# Mutating a minibinder against an Acinetobacter TonB C-terminal domain-containing protein

Target sequence: MHKLFIFVILFISSTSNYAELVGSVENTPIVQSRAKAKSSANKENEIIQQEAAKKKTIEYYEKRKQQSVDIKRDFERRIFRNWDVPEGSTGKTAKVLTVLNDDGTINSITFDSNDQVFNKSIKQAIQNSAPFPLPTDYTLKQMSKKFTSTFNAK

Starting binder sequence: NSEDFEMRIIRTAVETAFEREQEADDDESDDEAERAILQEAFSMAIRELRARAEESRRFSSSSA

Folding the sequences together gives this model.
């Protein structure tokens, strides 16, 4: 605010001719149009930069999310390959939340089922698949440390 | 090096929003959780970028 005032004072306070010229420059349609155009350009640049930041945020998240989906598939293939389905469990289902430590060892395994034999078979499959190879990228590692899998006995 | 700084802000905002969503109830659909993560991450990133830009203008004004 006072920096704009300093500019106005410098142009207005010189002489009556200079003050009129400075006043005309500051108050003429051309000077006022330039000030409005500059202010509008600054606001437009801010909006463009905000839209660019939004696009970068979405692109960053989506790239990491897709990579984490691929990693989850690899982890689940390891688990299913090691899964010995218990006899007589056809039709049983469990949703299982697996949480890993940063080194890929198991932190916790949580079941939505209370079938102890079925759950134990799944727990053993997950334990035998550890340690899971987590990525070194921090965001991708955090996205991959926690995953839900559905086990269906056929 | 403002691009590197901007990307660090964006990365931190995404990481923070993701961690908060993981602490929330898992009953939300994946689409709803994703939308929540992106909205929060964008809000945090823009708020921080604006704060840095405003701080830079004030510093330049007082230092000039």
């Amino acid at each position: 605010m006072h920096k704009l005032f300093i500019f106005v004072i410098l142009f207005i306070s010189s002489t009556s001719n200079y003050a009129e010229l400075v006043g005309s420059v500051e108050n003429t349609p051309i000077v006022q149009s330039r000030a409005k155009a500059k202010s509008s350009a600054n606001k437009e640049n801010e909006i463009i930069q905000q839209e660019a930041a939004k696009k970068k945020t979405i692109e960053y998240y989506e790239k990491r999310k897709q990579q984490s989906v691929d990693i989850k598939r690899d982890f689940e293939r390891r688990i299913f390959r090691n899964w010995d389905v218990p006899e007589g469990s056809t039709g049983k289902t469990a949703k299982v939340l697996t949480v890993l430590n940063d080194d890929g060892t198991i932190n916790s395994i949580t079941f939505d089922s209370n079938d102890q034999v079925f759950n134990k078979s799944i727990k053993q499959a997950i334990q035998n698949s550890a340690p899971f190879p987590l990525p070194t990228d921090y965001t991708l590692k955090q996205m991959s440390k926690k995953f839900t899998s559905t086990f269906n006995a056929k | 090096n403002s691009e590197d700084f901007e990307m660090r802000i964006i990365r931190t905002a995404v990481e923070t929003a993701f961690e908060r969503e993981q602490e929330a109830d898992d009953d939300e659909s994946d689409d709803e959780a994703e939308r929540a993560i992106l909205q929060e991450a964008f809000s945090m990133a823009i708020r921080e970028l604006r704060a840095r830009a405003e701080e830079s203008r004030r510093f330049s004004s007082s230092s000039a």

All structures and binding outcomes here are computed, not measured.

## Arginine in place of Ala36

What does arginine in place of Ala36, in the binder's second helix, do to binding?

Prediction: The mutant is expected to be a stronger binder than the starting design and becomes the running best. Neither side chain keeps contact with the target. Elsewhere, binder Gln22 meets target Gln142 and binder Glu34 gains a hydrogen bond to target Tyr61, so the benefit may be indirect.

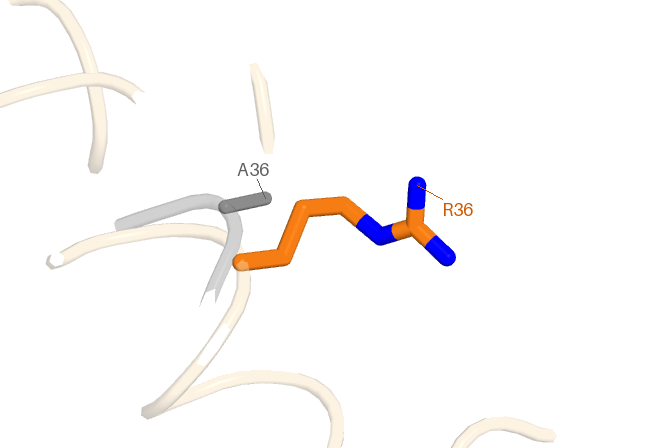
Arginine in place of Ala36, with the old side chain gray and the new one orange; target residues, blue in these close-ups, are too distant to be drawn. The close-ups each come from a single predicted structure, whose polar contacts are dashed; the text goes by what most predictions agree on, which may be fewer bonds.

## Isoleucine in place of Arg50

How does the binder fare with isoleucine in place of Arg50, in its second helix?

Prediction: A much weaker binder is expected, and the running best stands. Both residues only graze target Gln50, but the binder repositions and its Gln22 leaves target Gln142. Arginine pairs with target Glu46 in the starting design, so losing that option may matter, although the pair is absent from this comparison.

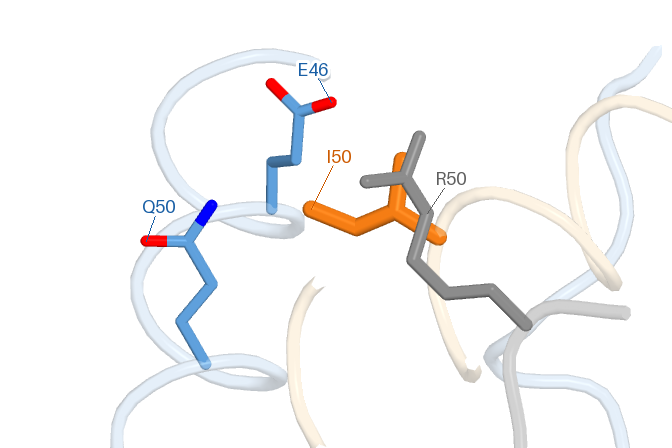
Isoleucine in place of Arg50, with target Glu46 and Gln50.

## Tyrosine in place of Asp30, methionine in place of Phe59

What follows from tyrosine in place of Asp30 and methionine in place of Phe59, both in the binder's second helix?

Prediction: This mutant is expected to bind more weakly and is dropped. Neither position holds on to the target before or after. Binder Gln22 loses touch with target Gln142, but the contacts cannot say which mutation is responsible.

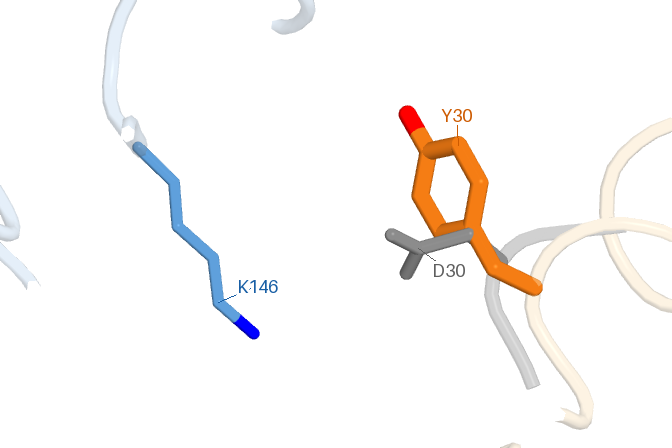
Tyrosine in place of Asp30, with target Lys146.

## Tyrosine in place of Arg11

What happens with tyrosine in place of Arg11, in the binder's first helix?

Prediction: The running best stays, as the mutant is expected to be a far weaker binder. Tyrosine lies against target Tyr60, as arginine does, but the binder moves and its Met7 and Ile10 both lose that ring. A rigid aromatic side chain may fit here less easily than flexible arginine.

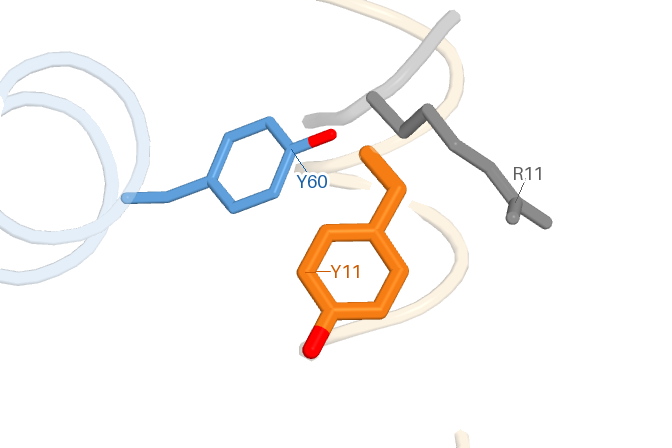
Tyrosine in place of Arg11, with target Tyr60.

## Threonine in place of Ala45

How does threonine in place of Ala45, in the binder's second helix, affect binding?

Prediction: A stronger binder is expected, and this mutant becomes the running best, keeping Arg36. Alanine brushes target Thr57, while threonine also brushes target Ala53. The slightly larger side chain may fill the space better, even though binder Gln22 loses its hold on target Gln142.

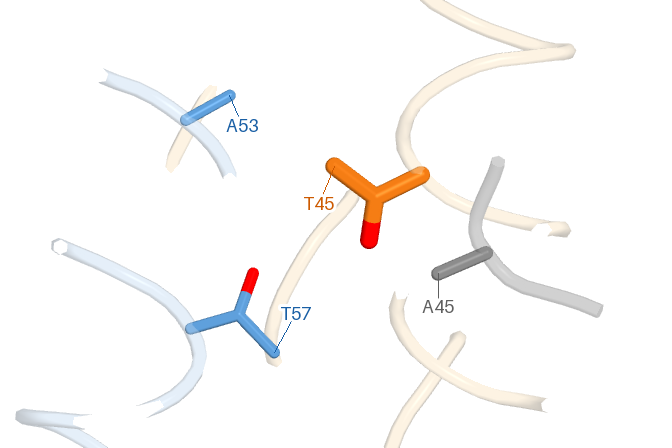
Threonine in place of Ala45, with target Ala53 and Thr57.

## Phenylalanine in place of Thr45

What about phenylalanine in place of Thr45, at the same binder position?

Prediction: The mutant is expected to be a weaker binder, so threonine stays. The ring presses on target Ala53, which threonine only skims, and the binder settles differently. Despite new contacts elsewhere, binder Ile10 loses target Thr57, and binder Phe42 loses target Thr57 and Ile58. The site seems to have room for only a modest side chain.

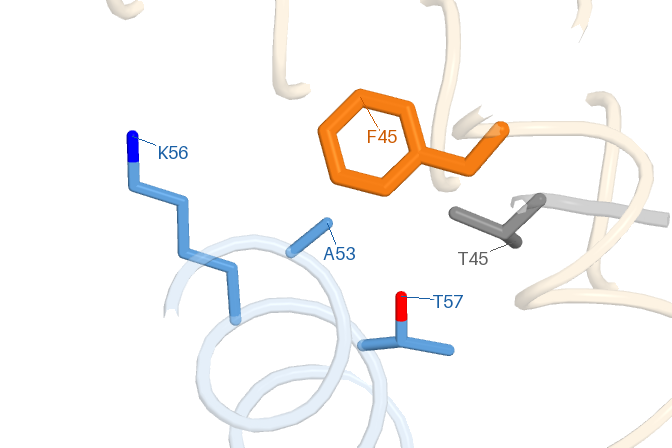
Phenylalanine in place of Thr45, with target Ala53, Lys56 and Thr57.

## Glutamate in place of Asp30

What does glutamate in place of Asp30, in the binder's second helix, change?

Prediction: Binding is expected to stay about the same, and the running best is kept. Aspartate just reaches target Lys146, while glutamate has no lasting partner. The charge is conserved, and that faint contact appears to count for little.

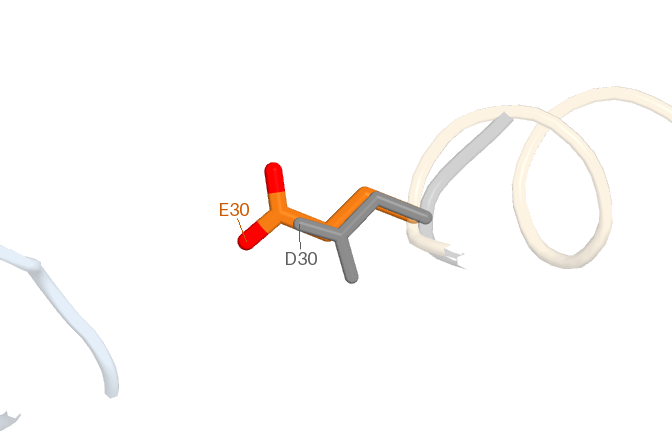
Glutamate in place of Asp30, with the old binder laid onto the new pose and no target residue near enough to draw.

## Methionine in place of Arg11, glutamate in place of Asp30

How does the binder fare with methionine in place of Arg11 in its first helix and glutamate in place of Asp30 in its second?

Prediction: It is expected to be a much weaker binder, and neither mutation is kept. In the running best, Arg11 rests on target Tyr60 and forms a salt bridge with target Asp137, despite the like charge of target Arg64 nearby. Methionine keeps only Tyr60, and Glu30 again misses target Lys146. The binder shifts, and its Ile46 leaves target Lys54. Since Glu30 alone makes little difference, methionine is the likelier cause.

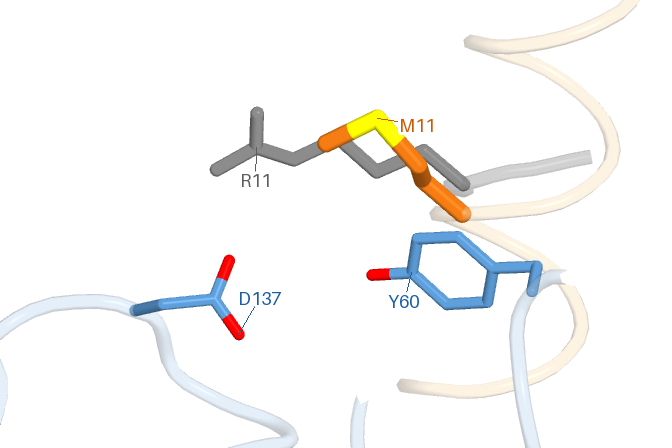
Methionine in place of Arg11, with target Tyr60 and Asp137.

## Glutamate in place of Arg11

What results from glutamate in place of Arg11, in the binder's first helix?

Prediction: Weaker binding is expected, so arginine remains. Glutamate still touches target Tyr60 but cannot pair with target Asp137, and gains elsewhere, including a hydrogen bond from binder Thr45 to target Thr57, do not compensate. Arginine's combination of reach and positive charge may be what matters. The contacts do not explain why reversing the charge costs less than tyrosine does.

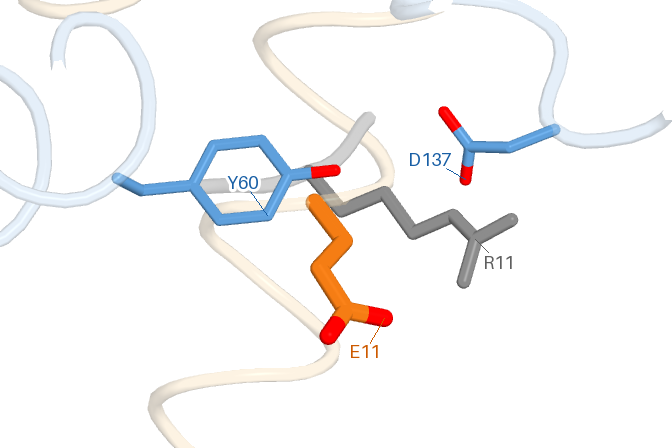
Glutamate in place of Arg11, with target Tyr60 and Asp137.

## Methionine in place of Arg11, alanine in place of Glu19

What happens with methionine in place of Arg11 and alanine in place of Glu19, both in the binder's first helix?

Prediction: The mutant is expected to be a far weaker binder and is set aside. It cannot be placed reliably on the target, so its contacts are unknown. The mutations remove the arginine that pairs with target Asp137 and the glutamate that lies against target Tyr138, and their shares of the loss cannot be separated.

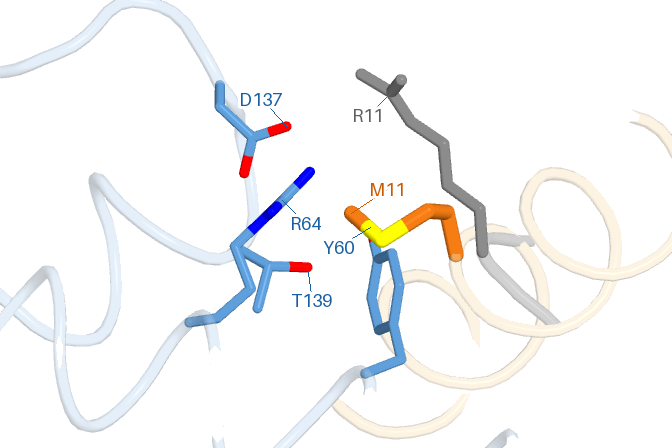
Methionine in place of Arg11, with the mutant laid onto the earlier design's pose near target Tyr60, Arg64, Asp137 and Thr139.

## Glutamine in place of Glu6, tyrosine in place of Ile10

How do glutamine in place of Glu6 and tyrosine in place of Ile10, in the binder's first helix, affect binding?

Prediction: A much weaker binder is expected, leaving the running best unchanged. Glu6 forms a salt bridge with target Lys56, whereas neutral glutamine loses contact. Ile10 nestles against target Lys56, Thr57 and Tyr60, while tyrosine trades Tyr60 for target Ala53. Either the lost charge pair or the altered packing could be responsible.

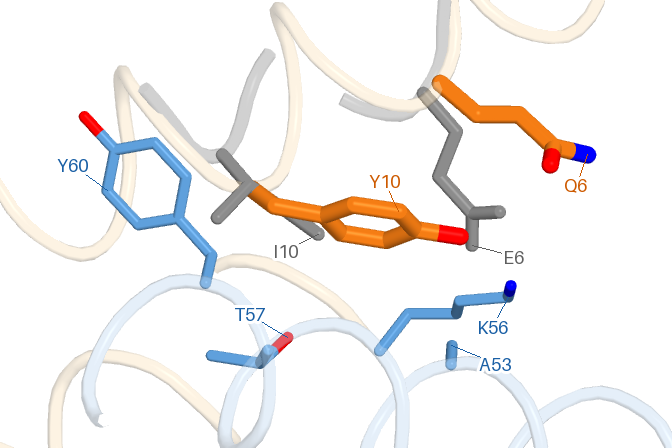
Tyrosine in place of Ile10 and glutamine in place of Glu6, with target Ala53, Lys56, Thr57 and Tyr60.

## Threonine in place of Gln22

What does threonine in place of Gln22, in the binder's first helix, do?

Prediction: The mutant is expected to bind about as well as the running best and is not adopted. Glutamine lightly touches target Gln142, and the shorter threonine has no regular partner, while binder Val14 gains target Thr139. Gln22 appears dispensable in this design.

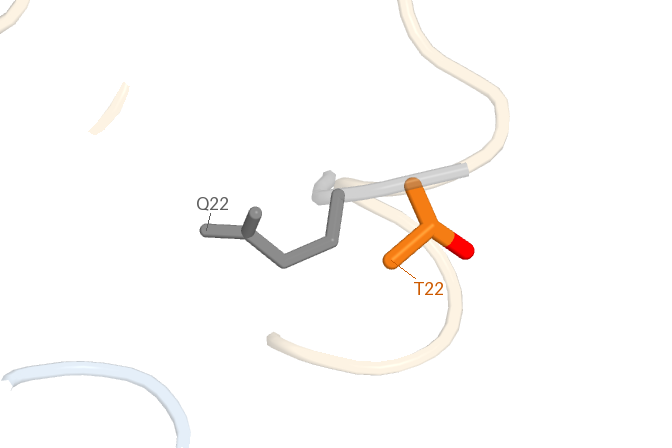
Threonine in place of Gln22, with the old binder laid onto the new pose and no target residue near enough to draw.

## Glutamate in place of Leu49

What follows from glutamate in place of Leu49, in the binder's second helix?

Prediction: This is expected to be a weaker binder, and leucine is kept. Glutamate sits more firmly against target Ala53 than leucine does, but alanine's methyl group offers a charge nothing to pair with. The cost may come from partly shielding that charge from water.

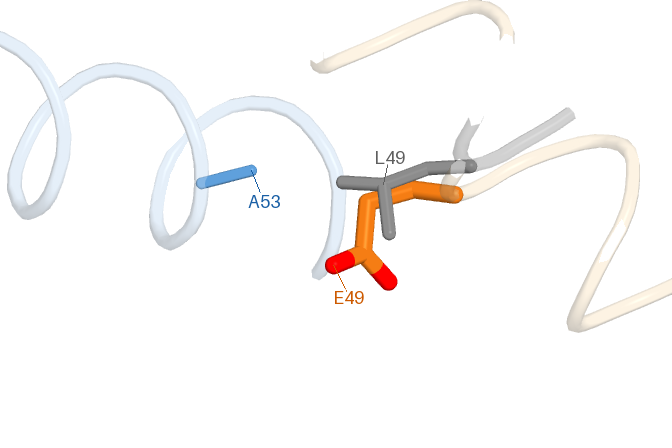
Glutamate in place of Leu49, with target Ala53.

## Alanine in place of Phe18, methionine in place of Leu38

How does the binder fare with alanine in place of Phe18 in its first helix and methionine in place of Leu38 in its second?

Prediction: Far weaker binding is expected, and both mutations are dropped. In the running best, Phe18 lies against target Tyr61, Thr139, Gln142 and Met143, and Leu38 also meets Tyr61. The mutant has no dependable modelled position. Disturbed nonpolar packing around Tyr61 is a plausible cause, but neither mutation is tested alone.

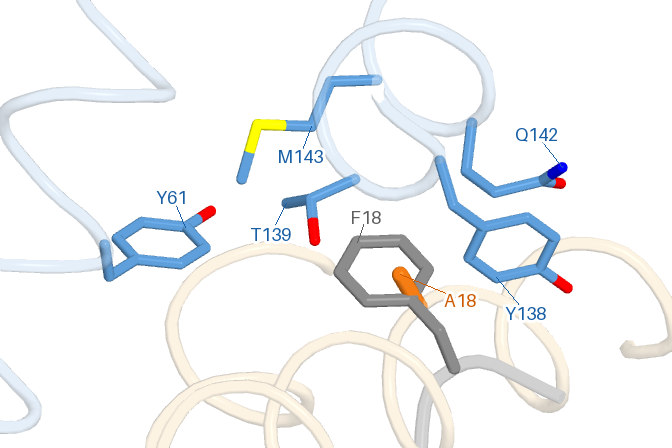
Alanine in place of Phe18, with target Tyr61, Tyr138, Thr139, Gln142 and Met143.

## Valine in place of Phe18, isoleucine in place of Phe42

What happens with valine in place of Phe18 in the binder's first helix and isoleucine in place of Phe42 in its second?

Prediction: The mutant is expected to be a stronger binder and takes over as the running best. Of Phe18's partners, valine keeps only target Gln142, while isoleucine retains Phe42's contacts with target Lys54, Thr57 and Ile58. The binder repositions: its Val14 reaches target Thr139 and its Gln22 hydrogen-bonds to Gln142, though its Glu34 loses a hydrogen bond to target Tyr61 and its Ile46 leaves Lys54. Smaller branched side chains may let the helices seat better, but the credit belongs to the pair.

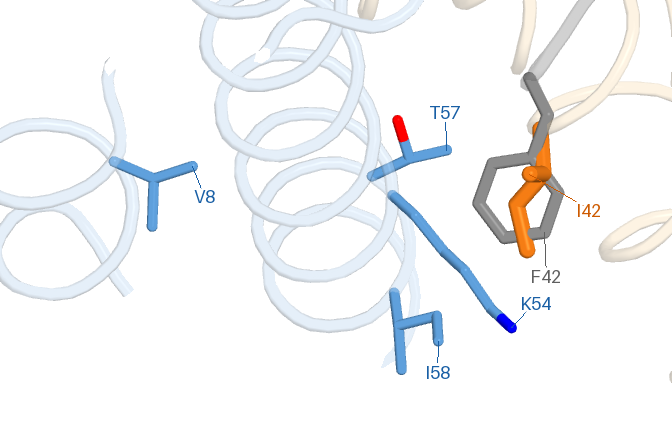
Isoleucine in place of Phe42, with target Val8, Lys54, Thr57 and Ile58.

## Glutamine in place of Ile10, alanine in place of Arg50

What results from glutamine in place of Ile10 in the binder's first helix and alanine in place of Arg50 in its second?

Prediction: The running best holds, since a much weaker binder is expected. Glutamine keeps target Lys56 and Thr57 but loses Tyr60. Alanine gives up arginine's salt bridge with target Glu46 and its hydrogen bond to target Gln50. The binder moves, undoing its Val14 and Gln22 contacts with target Thr139 and Gln142. Both mutations could contribute.

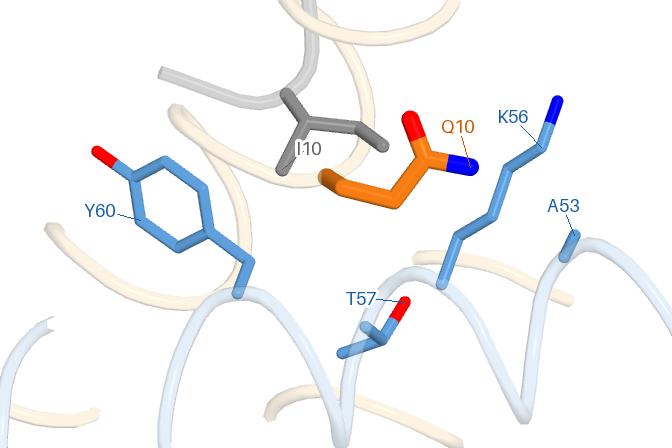
Glutamine in place of Ile10, with target Ala53, Lys56, Thr57 and Tyr60.

## The overall best design

The best design carries Val18, Arg36, Ile42 and Thr45. It is expected to be a far stronger binder than the starting design, and its interface is modelled with confidence.

Final binder sequence: NSEDFEMRIIRTAVETAVEREQEADDDESDDEAERRILQEAISMTIRELRARAEESRRFSSSSA

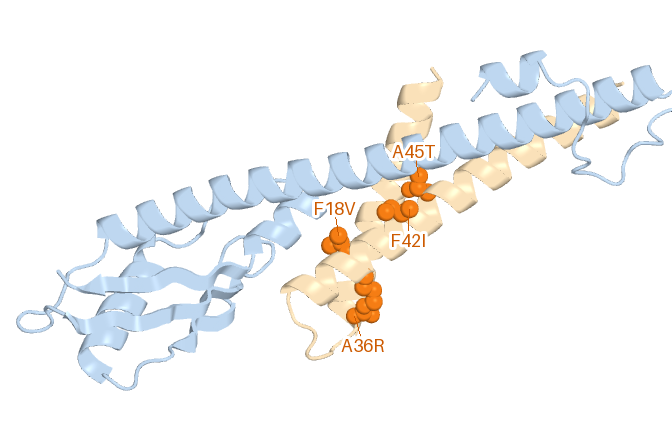
The final complex, with the target pale blue, the binder pale orange and the side chains that differ from the start as orange spheres.

## What this target wants from a binder

The predictions favor nonpolar side chains along the target helix from Lys54 to Tyr61. Binder Met7, Ile10 and Val14 gather around target Tyr60, binder Ile37 and Leu38 meet target Tyr61, and binder Ile42 covers target Lys54, Thr57 and Ile58. Valine at binder position 18, beside target Gln142, is favored together with Ile42, so large rings are not required at either position.

Charged residues complete the modelled interface. Binder Glu6, Glu34 and Arg50 pair with target Lys56, Lys65 and Glu46, respectively, and binder Glu15 and Glu19 lie against target Tyr138. Every mutant that replaces Arg11 or Arg50 is predicted to bind more weakly, although Arg11's salt bridge is absent from the final model. The predictions also favor a small threonine at binder position 45 and, for less clear reasons, arginine at 36.

They disfavor phenylalanine at binder position 45 and glutamate at 49, both facing target Ala53. Replacing Ile10 or Glu6 also looks risky, though each is changed only alongside another mutation.